# Minibinder against RNA polymerase subunit sigma (Bacillaceae)

Target, RNA polymerase subunit sigma from Bacillaceae, possibly one domain of it: MTTDFKLTEMEYIAYAKLKEDLNEAHIKGLKPVSIAKIYVQANLDEELEVVYELYTDRTDVHIIPKEEFFENKNRSTKEQLLEIFDGIQKGTFIEEDGGTGHITYTRTSGEPGHFSMIKDEDGIWNVSFMPIQ

Starting minibinder, 94 residues: GSLSPEEGYEEFKSKLYQLLDFLEVNINNAKFKKYTPPEEQLKKLKRFYKRFSEEYVRREGRGISEEDVERLIELLRKGEKEEAIDFLKRILRR

The predicted pose of the binder on its target:
């Protein structure tokens, strides 16, 4: 039913440091699934600055400006987030052309889940703003 | 390597699932009243359909049609994201 979604020690340390200074260097070297787990945890904790920092800042793709992102006051409930991301910690990352990729996972319901990521210029995998890559 | 028609169709459906999950999590749950993907993204849906799905659907005579893709694009252009989400769920269940 519910996943045992939990950050590993390394993921937790990276997340805690990211909360302190918003420096992406703290997630450098983490696997895409680990970065996605931190993204989910940041959403659950309503750490919106961390959430936005985990999104890509590549100049060759569409991004949502920070001001516009933060103007939105309605957010998914914790229950909705847990349902949507159910199983992502056991997902498989599939790298594609052009520094893009996605995590494919299966929810407890059996429904498929997908999470789009893009590699920034510094080689760090970030969350994509583009629904179609 | 090249994909079989069956693998291509599944790849196209994967792209639509990525769109659905994005709309439900990043945009719909943030409750933007209107969200319209950039026009280049909407045109990508048609290119992906032709690249991945068209051969399979033409051969089988069923599945997600080009008309379905055009309707989805129209809903997204209008910013009707709730309707687009509902429509995506319906065509992905076919």

Structures and outcomes here are all computed, not measured, so read every effect on binding as a prediction.

## Round 1: D21->H / A30->Q / F48->S

Scoring of D21->H / A30->Q / F48->S against the target places it below the template, which is the starting design. In the template, D21 on helix 1 forms a salt bridge with target R107 and its side chain hydrogen-bonds to the backbone of H114. A30, on helix 2, sits against N72, and F48, on helix 3, covers I132 and Q133. The model settles on no clear placement for the three new side chains. Histidine is mostly neutral and probably holds R107 less well than aspartate, but the mutations come together, so none can be blamed alone. The template stays.

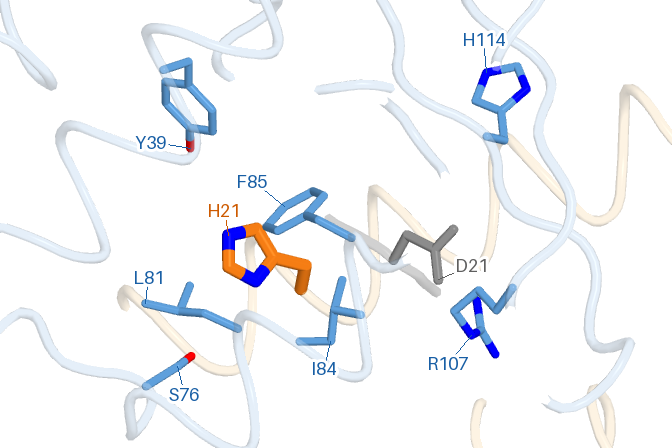
D21->H, with the old side chain in gray, the new one in orange and target residues Y39, S76, L81, I84, F85, R107 and H114 in blue. Throughout, dashed lines are the polar contacts of just the one model drawn; the text counts only contacts that most of the models share.

## Round 2: K15->R

With K15->R in place, predicted binding to the target is about the same as for the template. K15, on helix 1, makes a salt bridge with target E96. R15 carries the same positive charge but holds no lasting contact with the target, and F48 also lets go of Q133. Since the prediction hardly moves, the bridge to E96 may contribute little here. K15 stays in the template.

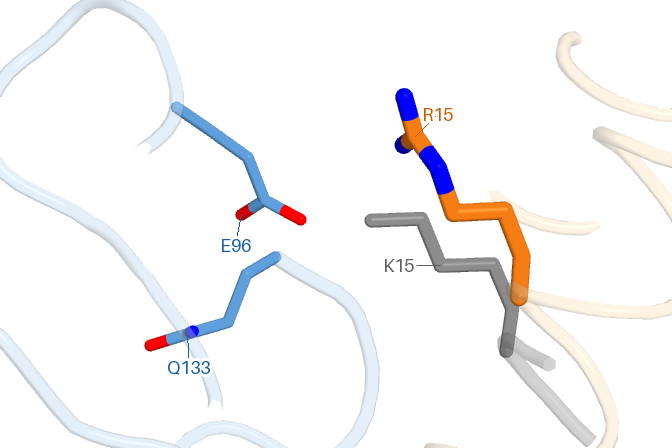
K15->R, with target residues E96 and Q133.

## Round 3: E11->K / F32->Y / Q41->R / K44->N

The predicted affinity of the E11->K / F32->Y / Q41->R / K44->N variant for the target is decreased. E11, on helix 1, lies near E96, a residue of like charge, so lysine looks reasonable on charge alone. F32, on helix 2, packs against N72. On helix 3, Q41 covers M130 and I132 and its side chain hydrogen-bonds to the backbone of I132, while K44 only grazes I132 and Q133. None of the replacements has a reliable modelled position, and four mutations at once leave the cause open. The template is unchanged.

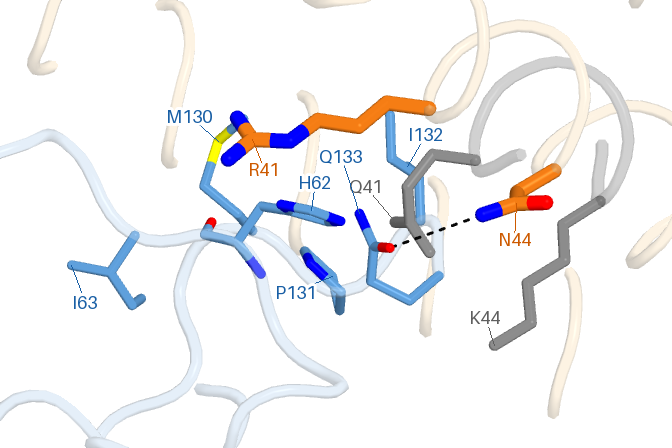
Q41->R and K44->N, with target residues H62, I63, M130, P131, I132 and Q133.

## Round 4: N26->H / Q41->R / F48->N

With N26->H / Q41->R / F48->N, the predicted association of this binder with the target seems to deteriorate. N26, on helix 1, hydrogen-bonds to target Y39 in the template, Q41 holds M130 and I132, and F48 lies on I132 and Q133. The modelled contacts of all three new residues are uncertain. A polar asparagine probably covers I132 less well than phenylalanine does, but this round cannot separate that from the other two mutations. The template stays as it is.

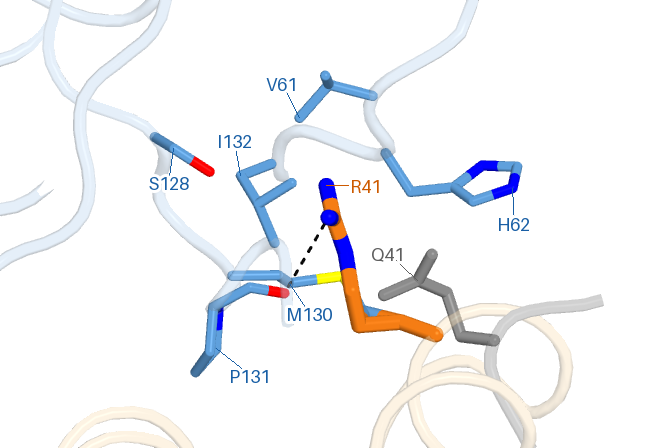
Q41->R, with target residues V61, H62, S128, M130, P131 and I132.

## Round 5: F22->R

The F22->R variant of the binder loses affinity, according to the prediction. F22 is on helix 1 and packs against target F129 and P131. This is a single mutation, so the drop belongs to position 22. The likely reason is that arginine brings a charge to a greasy patch that phenylalanine covers well. The model gives R22 no dependable position, and F22 stays in the template.

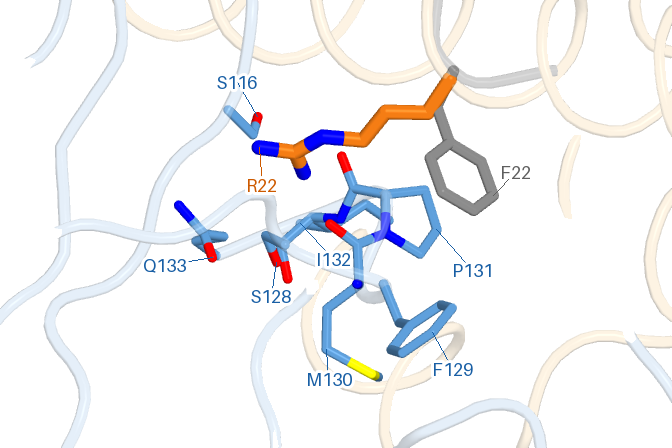
F22->R, laid onto the earlier design's pose, with target residues S116, S128, F129, M130, P131, I132 and Q133.

## Round 6: L19->F

Variant L19->F -> predicted affinity parity. L19, on helix 1, packs on target P131. F19 keeps that contact and adds I132, while F48 gives up Q133. Both side chains are hydrophobic, which may be why the exchange costs nothing in this setting. L19 remains in the template.

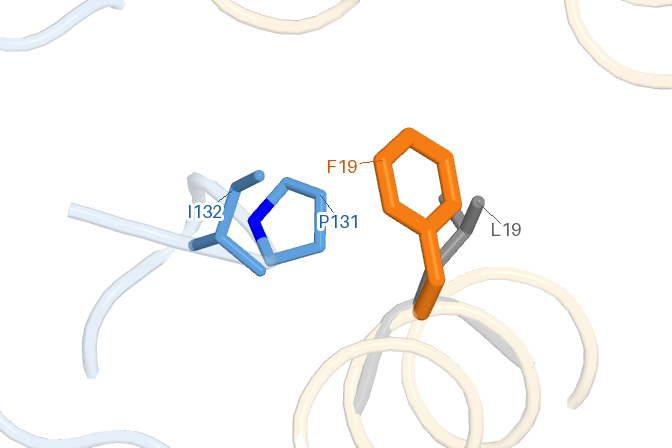
L19->F, with target residues P131 and I132.

## Round 7: Y17->M

Scoring of Y17->M against the target places it level with the template in predicted affinity. Y17, on helix 1, rests on target P112 and H114, and M17 keeps only H114. Elsewhere, Y35 gains a hydrogen bond and packing with H62, and P37 reaches M130, while Q41 loses I132. Both side chains offer apolar surface to H114, which may be enough at this spot. The template keeps Y17.

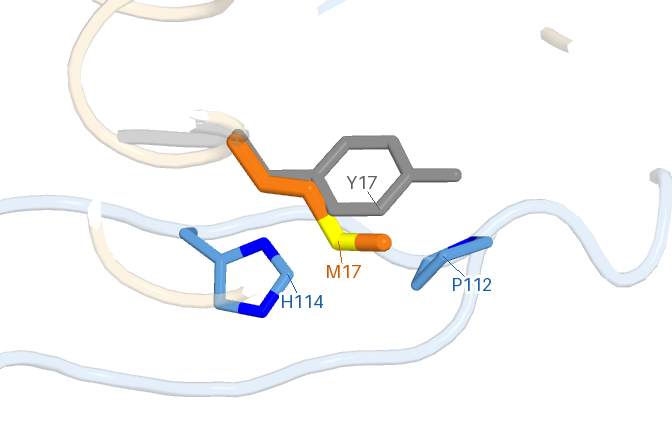
Y17->M, with target residues P112 and H114.

## Round 8: N28->G

With N28->G in place, binding to the target is predicted to be stronger than for the template. Position 28 is in the loop between helices 1 and 2, and neither residue holds a lasting contact with the target. The change is in the pose, which shifts. S14 now hydrogen-bonds to H102 and Q18 packs on S116 and P131, but Q41 loses I132, and F48 loses both I132 and Q133. Glycine is the more flexible residue and may let the loop settle differently, though the mixed contacts do not prove it. G28 joins the template.

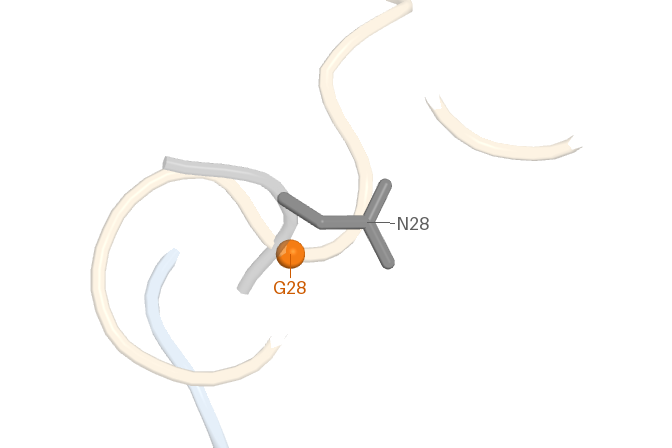
N28->G, where no target residue is close enough to be drawn.

## Round 9: D21->E / L45->M / R58->E

The predicted affinity of the D21->E / L45->M / R58->E variant for the target is increased. E21 keeps the salt bridge with R107 and the hydrogen bond to the backbone of H114, then adds a hydrogen bond to Y105 and packing on I84. Glutamate has the same charge as aspartate on a longer side chain, which probably helps it reach more. M45, on helix 3, still packs on I132, and position 58 touches nothing on the target before or after. Nearby, Q18 bonds to H102, E24 pairs with R107 and N29 packs on N72. The gain belongs to the set, and all three mutations are carried forward.

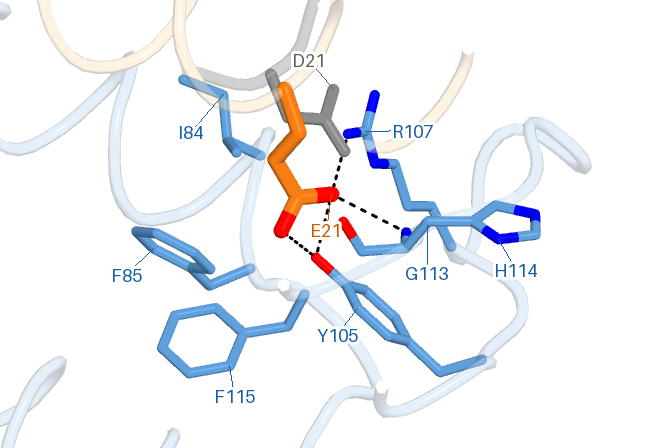
D21->E, with target residues I84, F85, Y105, R107, G113, H114 and F115.

## Round 10: E24->D

With E24->D, the predicted association of this binder with the target seems to deteriorate badly. E24, on helix 1, packs on target I84 and forms a salt bridge with R107, and its backbone hydrogen-bonds to S76. It also lies near E111, which has the same charge. Aspartate keeps the charge but is shorter, so it may fail to reach R107 and I84 together. The model cannot place D24 with confidence. E24 stays in the template.

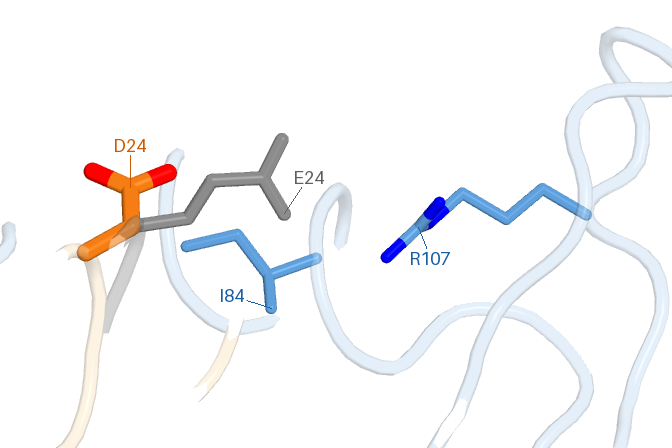
E24->D, with target residues I84 and R107.

## Round 11: K31->A

The K31->A variant of the binder gains affinity in the prediction. K31, on helix 2, forms a salt bridge with target E71 in the template. A31 gives that up and packs on F69 instead. N29 moves from N72 to R75, Y35 reaches I64, and E24 loses its backbone hydrogen bond to S76. A small apolar residue plausibly suits the aromatic F69 better than a charged one. A31 enters the template.

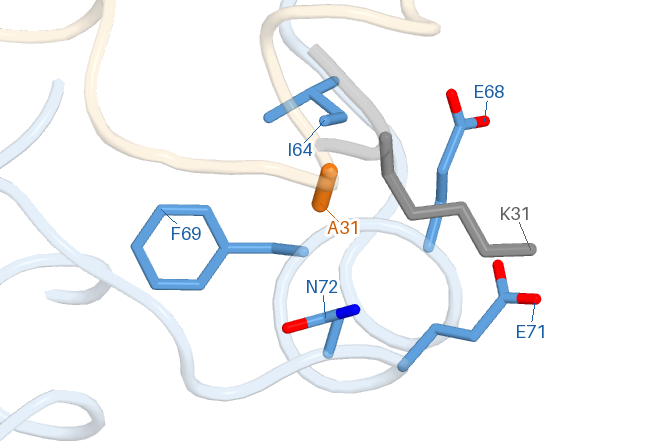
K31->A, with target residues I64, E68, F69, E71 and N72.

## Round 12: V25->F / N29->L / K44->F

Variant V25->F / N29->L / K44->F -> large predicted affinity loss. V25, on helix 1, packs on target I84 and F85, and its backbone hydrogen-bonds to S76. N29, in the loop, bonds to and packs on R75, and K44 makes only slight contact with D60 and I132. All three replacements are hydrophobic, and none has a trustworthy modelled position. Leucine cannot replace the side-chain hydrogen bond of N29, but the round does not show how much of the loss that explains. The template is kept.

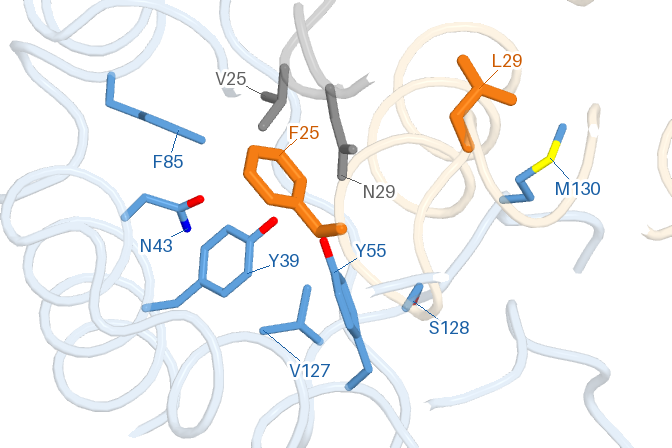
V25->F and N29->L, laid onto the earlier design's pose, with target residues Y39, N43, Y55, F85, V127, S128 and M130.

## Round 13: K33->R

Scoring of K33->R against the target places it far below the template in predicted affinity. Position 33 is on helix 2 and has no lasting target contact with either residue, and the charge is the same. The differences lie elsewhere: Q18 loses its hydrogen bond to E96, and E21 trades I84 and Y105 for G113. These losses fit the direction of the result, but they do not explain why so conservative a mutation has so large an effect. K33 stays.

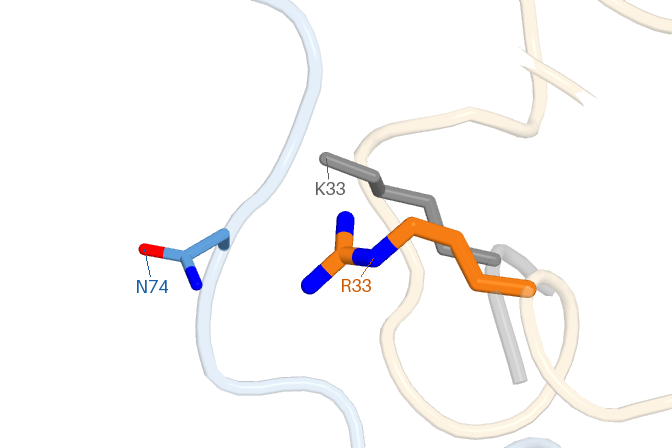
K33->R, with target residue N74.

## Round 14: Q18->F

With Q18->F in place, predicted binding to the target is much weaker than for the template. Q18, on helix 1, hydrogen-bonds to target E96, H102 and S116 and packs on H102, H114 and S116. F18 keeps all of that packing and adds P131, but its side chain cannot hydrogen-bond. That lost bonding is the likeliest reason for the drop, although E21 also leaves Y105, and A30 loses a backbone bond with N74. Q18 remains.

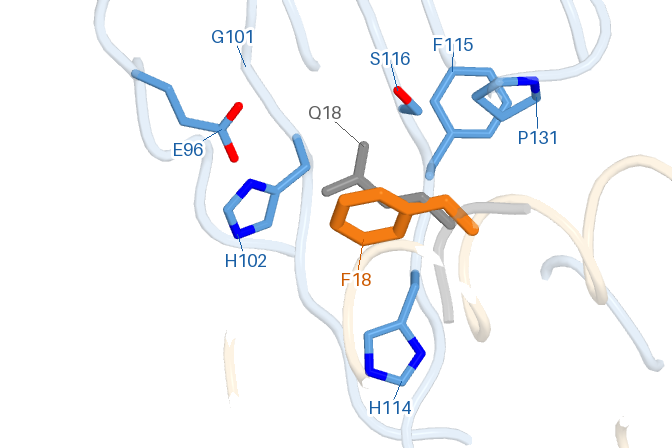
Q18->F, with target residues E96, G101, H102, H114, F115, S116 and P131.

## Round 15: M45->Q

The predicted affinity of the M45->Q variant for the target is greatly decreased. M45, on helix 3, packs on target I132. Glutamine is similar in length but polar, so it is probably a poorer partner for isoleucine, and its modelled position is unreliable. M45 stays in the template.

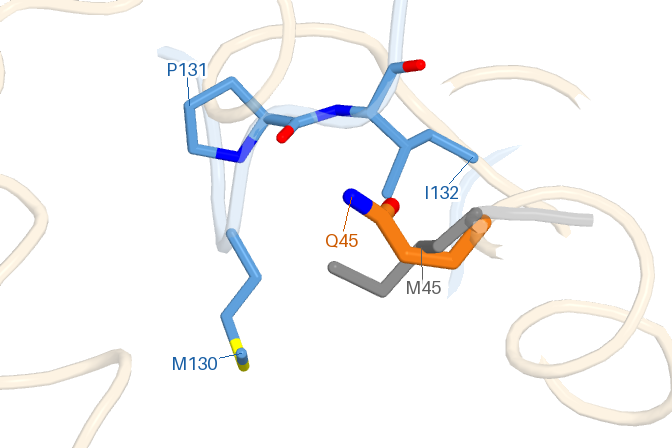
M45->Q, laid onto the earlier design's pose, with target residues M130, P131 and I132.

## Round 16: L19->F / V25->I / A31->Q

With L19->F / V25->I / A31->Q, the predicted association of this binder with the target seems to deteriorate sharply. L19 now packs on M130, whereas F19 only brushes P131. I25 keeps F85 but loses I84 and the backbone bond to S76. Q31 leaves F69 for E68 and N72, and M45 loses I132. Polar glutamine is probably a weaker match for F69 than alanine, yet the three mutations cannot be separated. L19->F was level alone in round 6, but on an earlier template. The template does not change.

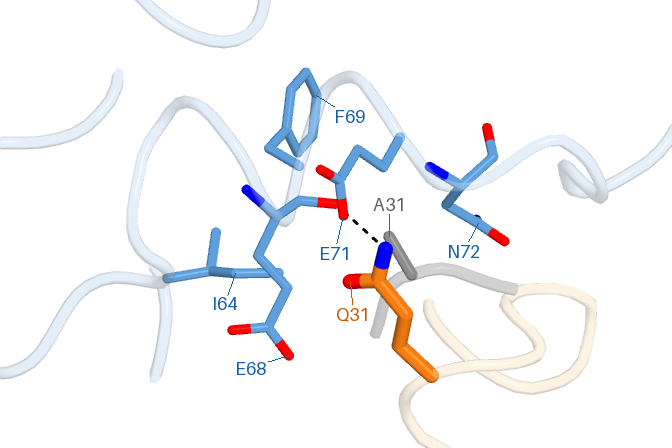
A31->Q, with target residues I64, E68, F69, E71 and N72.

## Round 17: A30->Q / K50->R / E83->R / R93->G

The A30->Q / K50->R / E83->R / R93->G variant of the binder gains affinity, again as a prediction. Q30 still packs on target N72 but loses the backbone bond with N74. Positions 50 and 83 touch nothing on the target before or after, and G93 gives up the salt bridge R93 made with E111. In return, L19 and P37 pack on I132 and Q41 packs on H62, while A31 loses F69. These mixed changes do not clearly explain the gain or say which mutation matters. All four join the template.

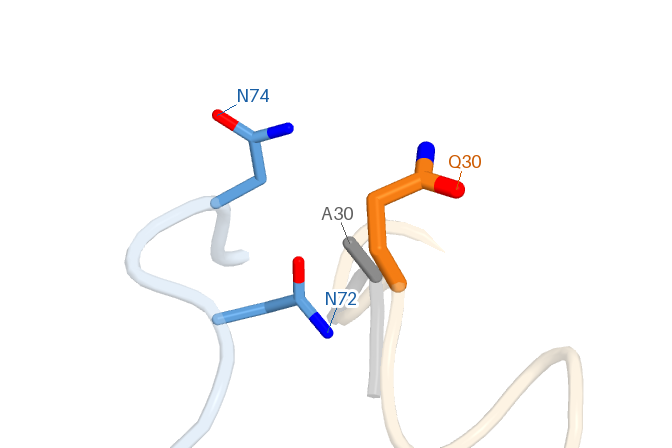
A30->Q, with target residues N72 and N74.

## Final design

The template after round 17 is the best design overall, and it is predicted to bind far better than the starting one. It carries D21->E, N28->G, A30->Q, K31->A, L45->M, K50->R, R58->E, E83->R and R93->G.

Final minibinder: GSLSPEEGYEEFKSKLYQLLEFLEVNIGNQAFKKYTPPEEQLKKMKRFYRRFSEEYVEREGRGISEEDVERLIELLRKGEKERAIDFLKRILGR

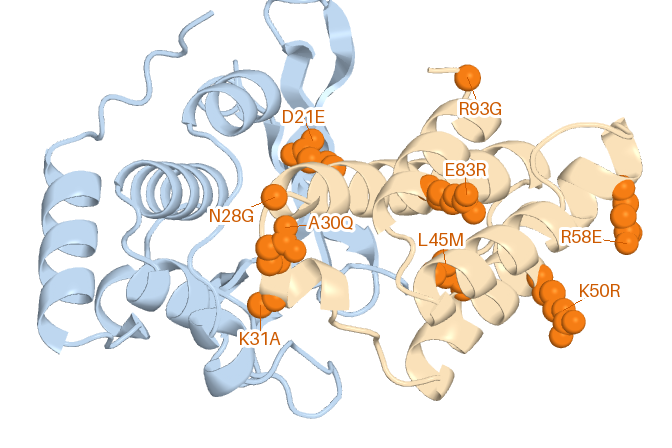
The whole final complex, with the target in pale blue, the binder in pale orange and the side chains that differ from the start as orange spheres.

## What this target wants from a binder

The predictions favor a helix 1 that mixes acidic, polar and hydrophobic side chains. Positions 21 and 24 want glutamate facing target R107; shortening E24 alone is costly. Position 18 wants a side chain that can hydrogen-bond with E96, H102 and S116, and packing alone does not replace it. Position 22 wants an aromatic residue against F129 and P131, not a charge. Valine at 25 is the safest choice, though both larger replacements were tested only in groups.

On helix 3, position 45 wants an apolar side chain on I132, and methionine serves well. Keeping Q41 and F48 is sensible, but the evidence against their replacements comes only from combined mutations. On helix 2, alanine is favored over lysine at 31, and K33 is best left alone for reasons the contacts do not show. Glycine suits the loop at 28.

Positions 15 and 17 look tolerant, as does 19 when changed alone on the starting design. Avoid putting charge on the F129 and P131 patch, polar groups on I132, or a purely hydrophobic side chain where Q18 bonds.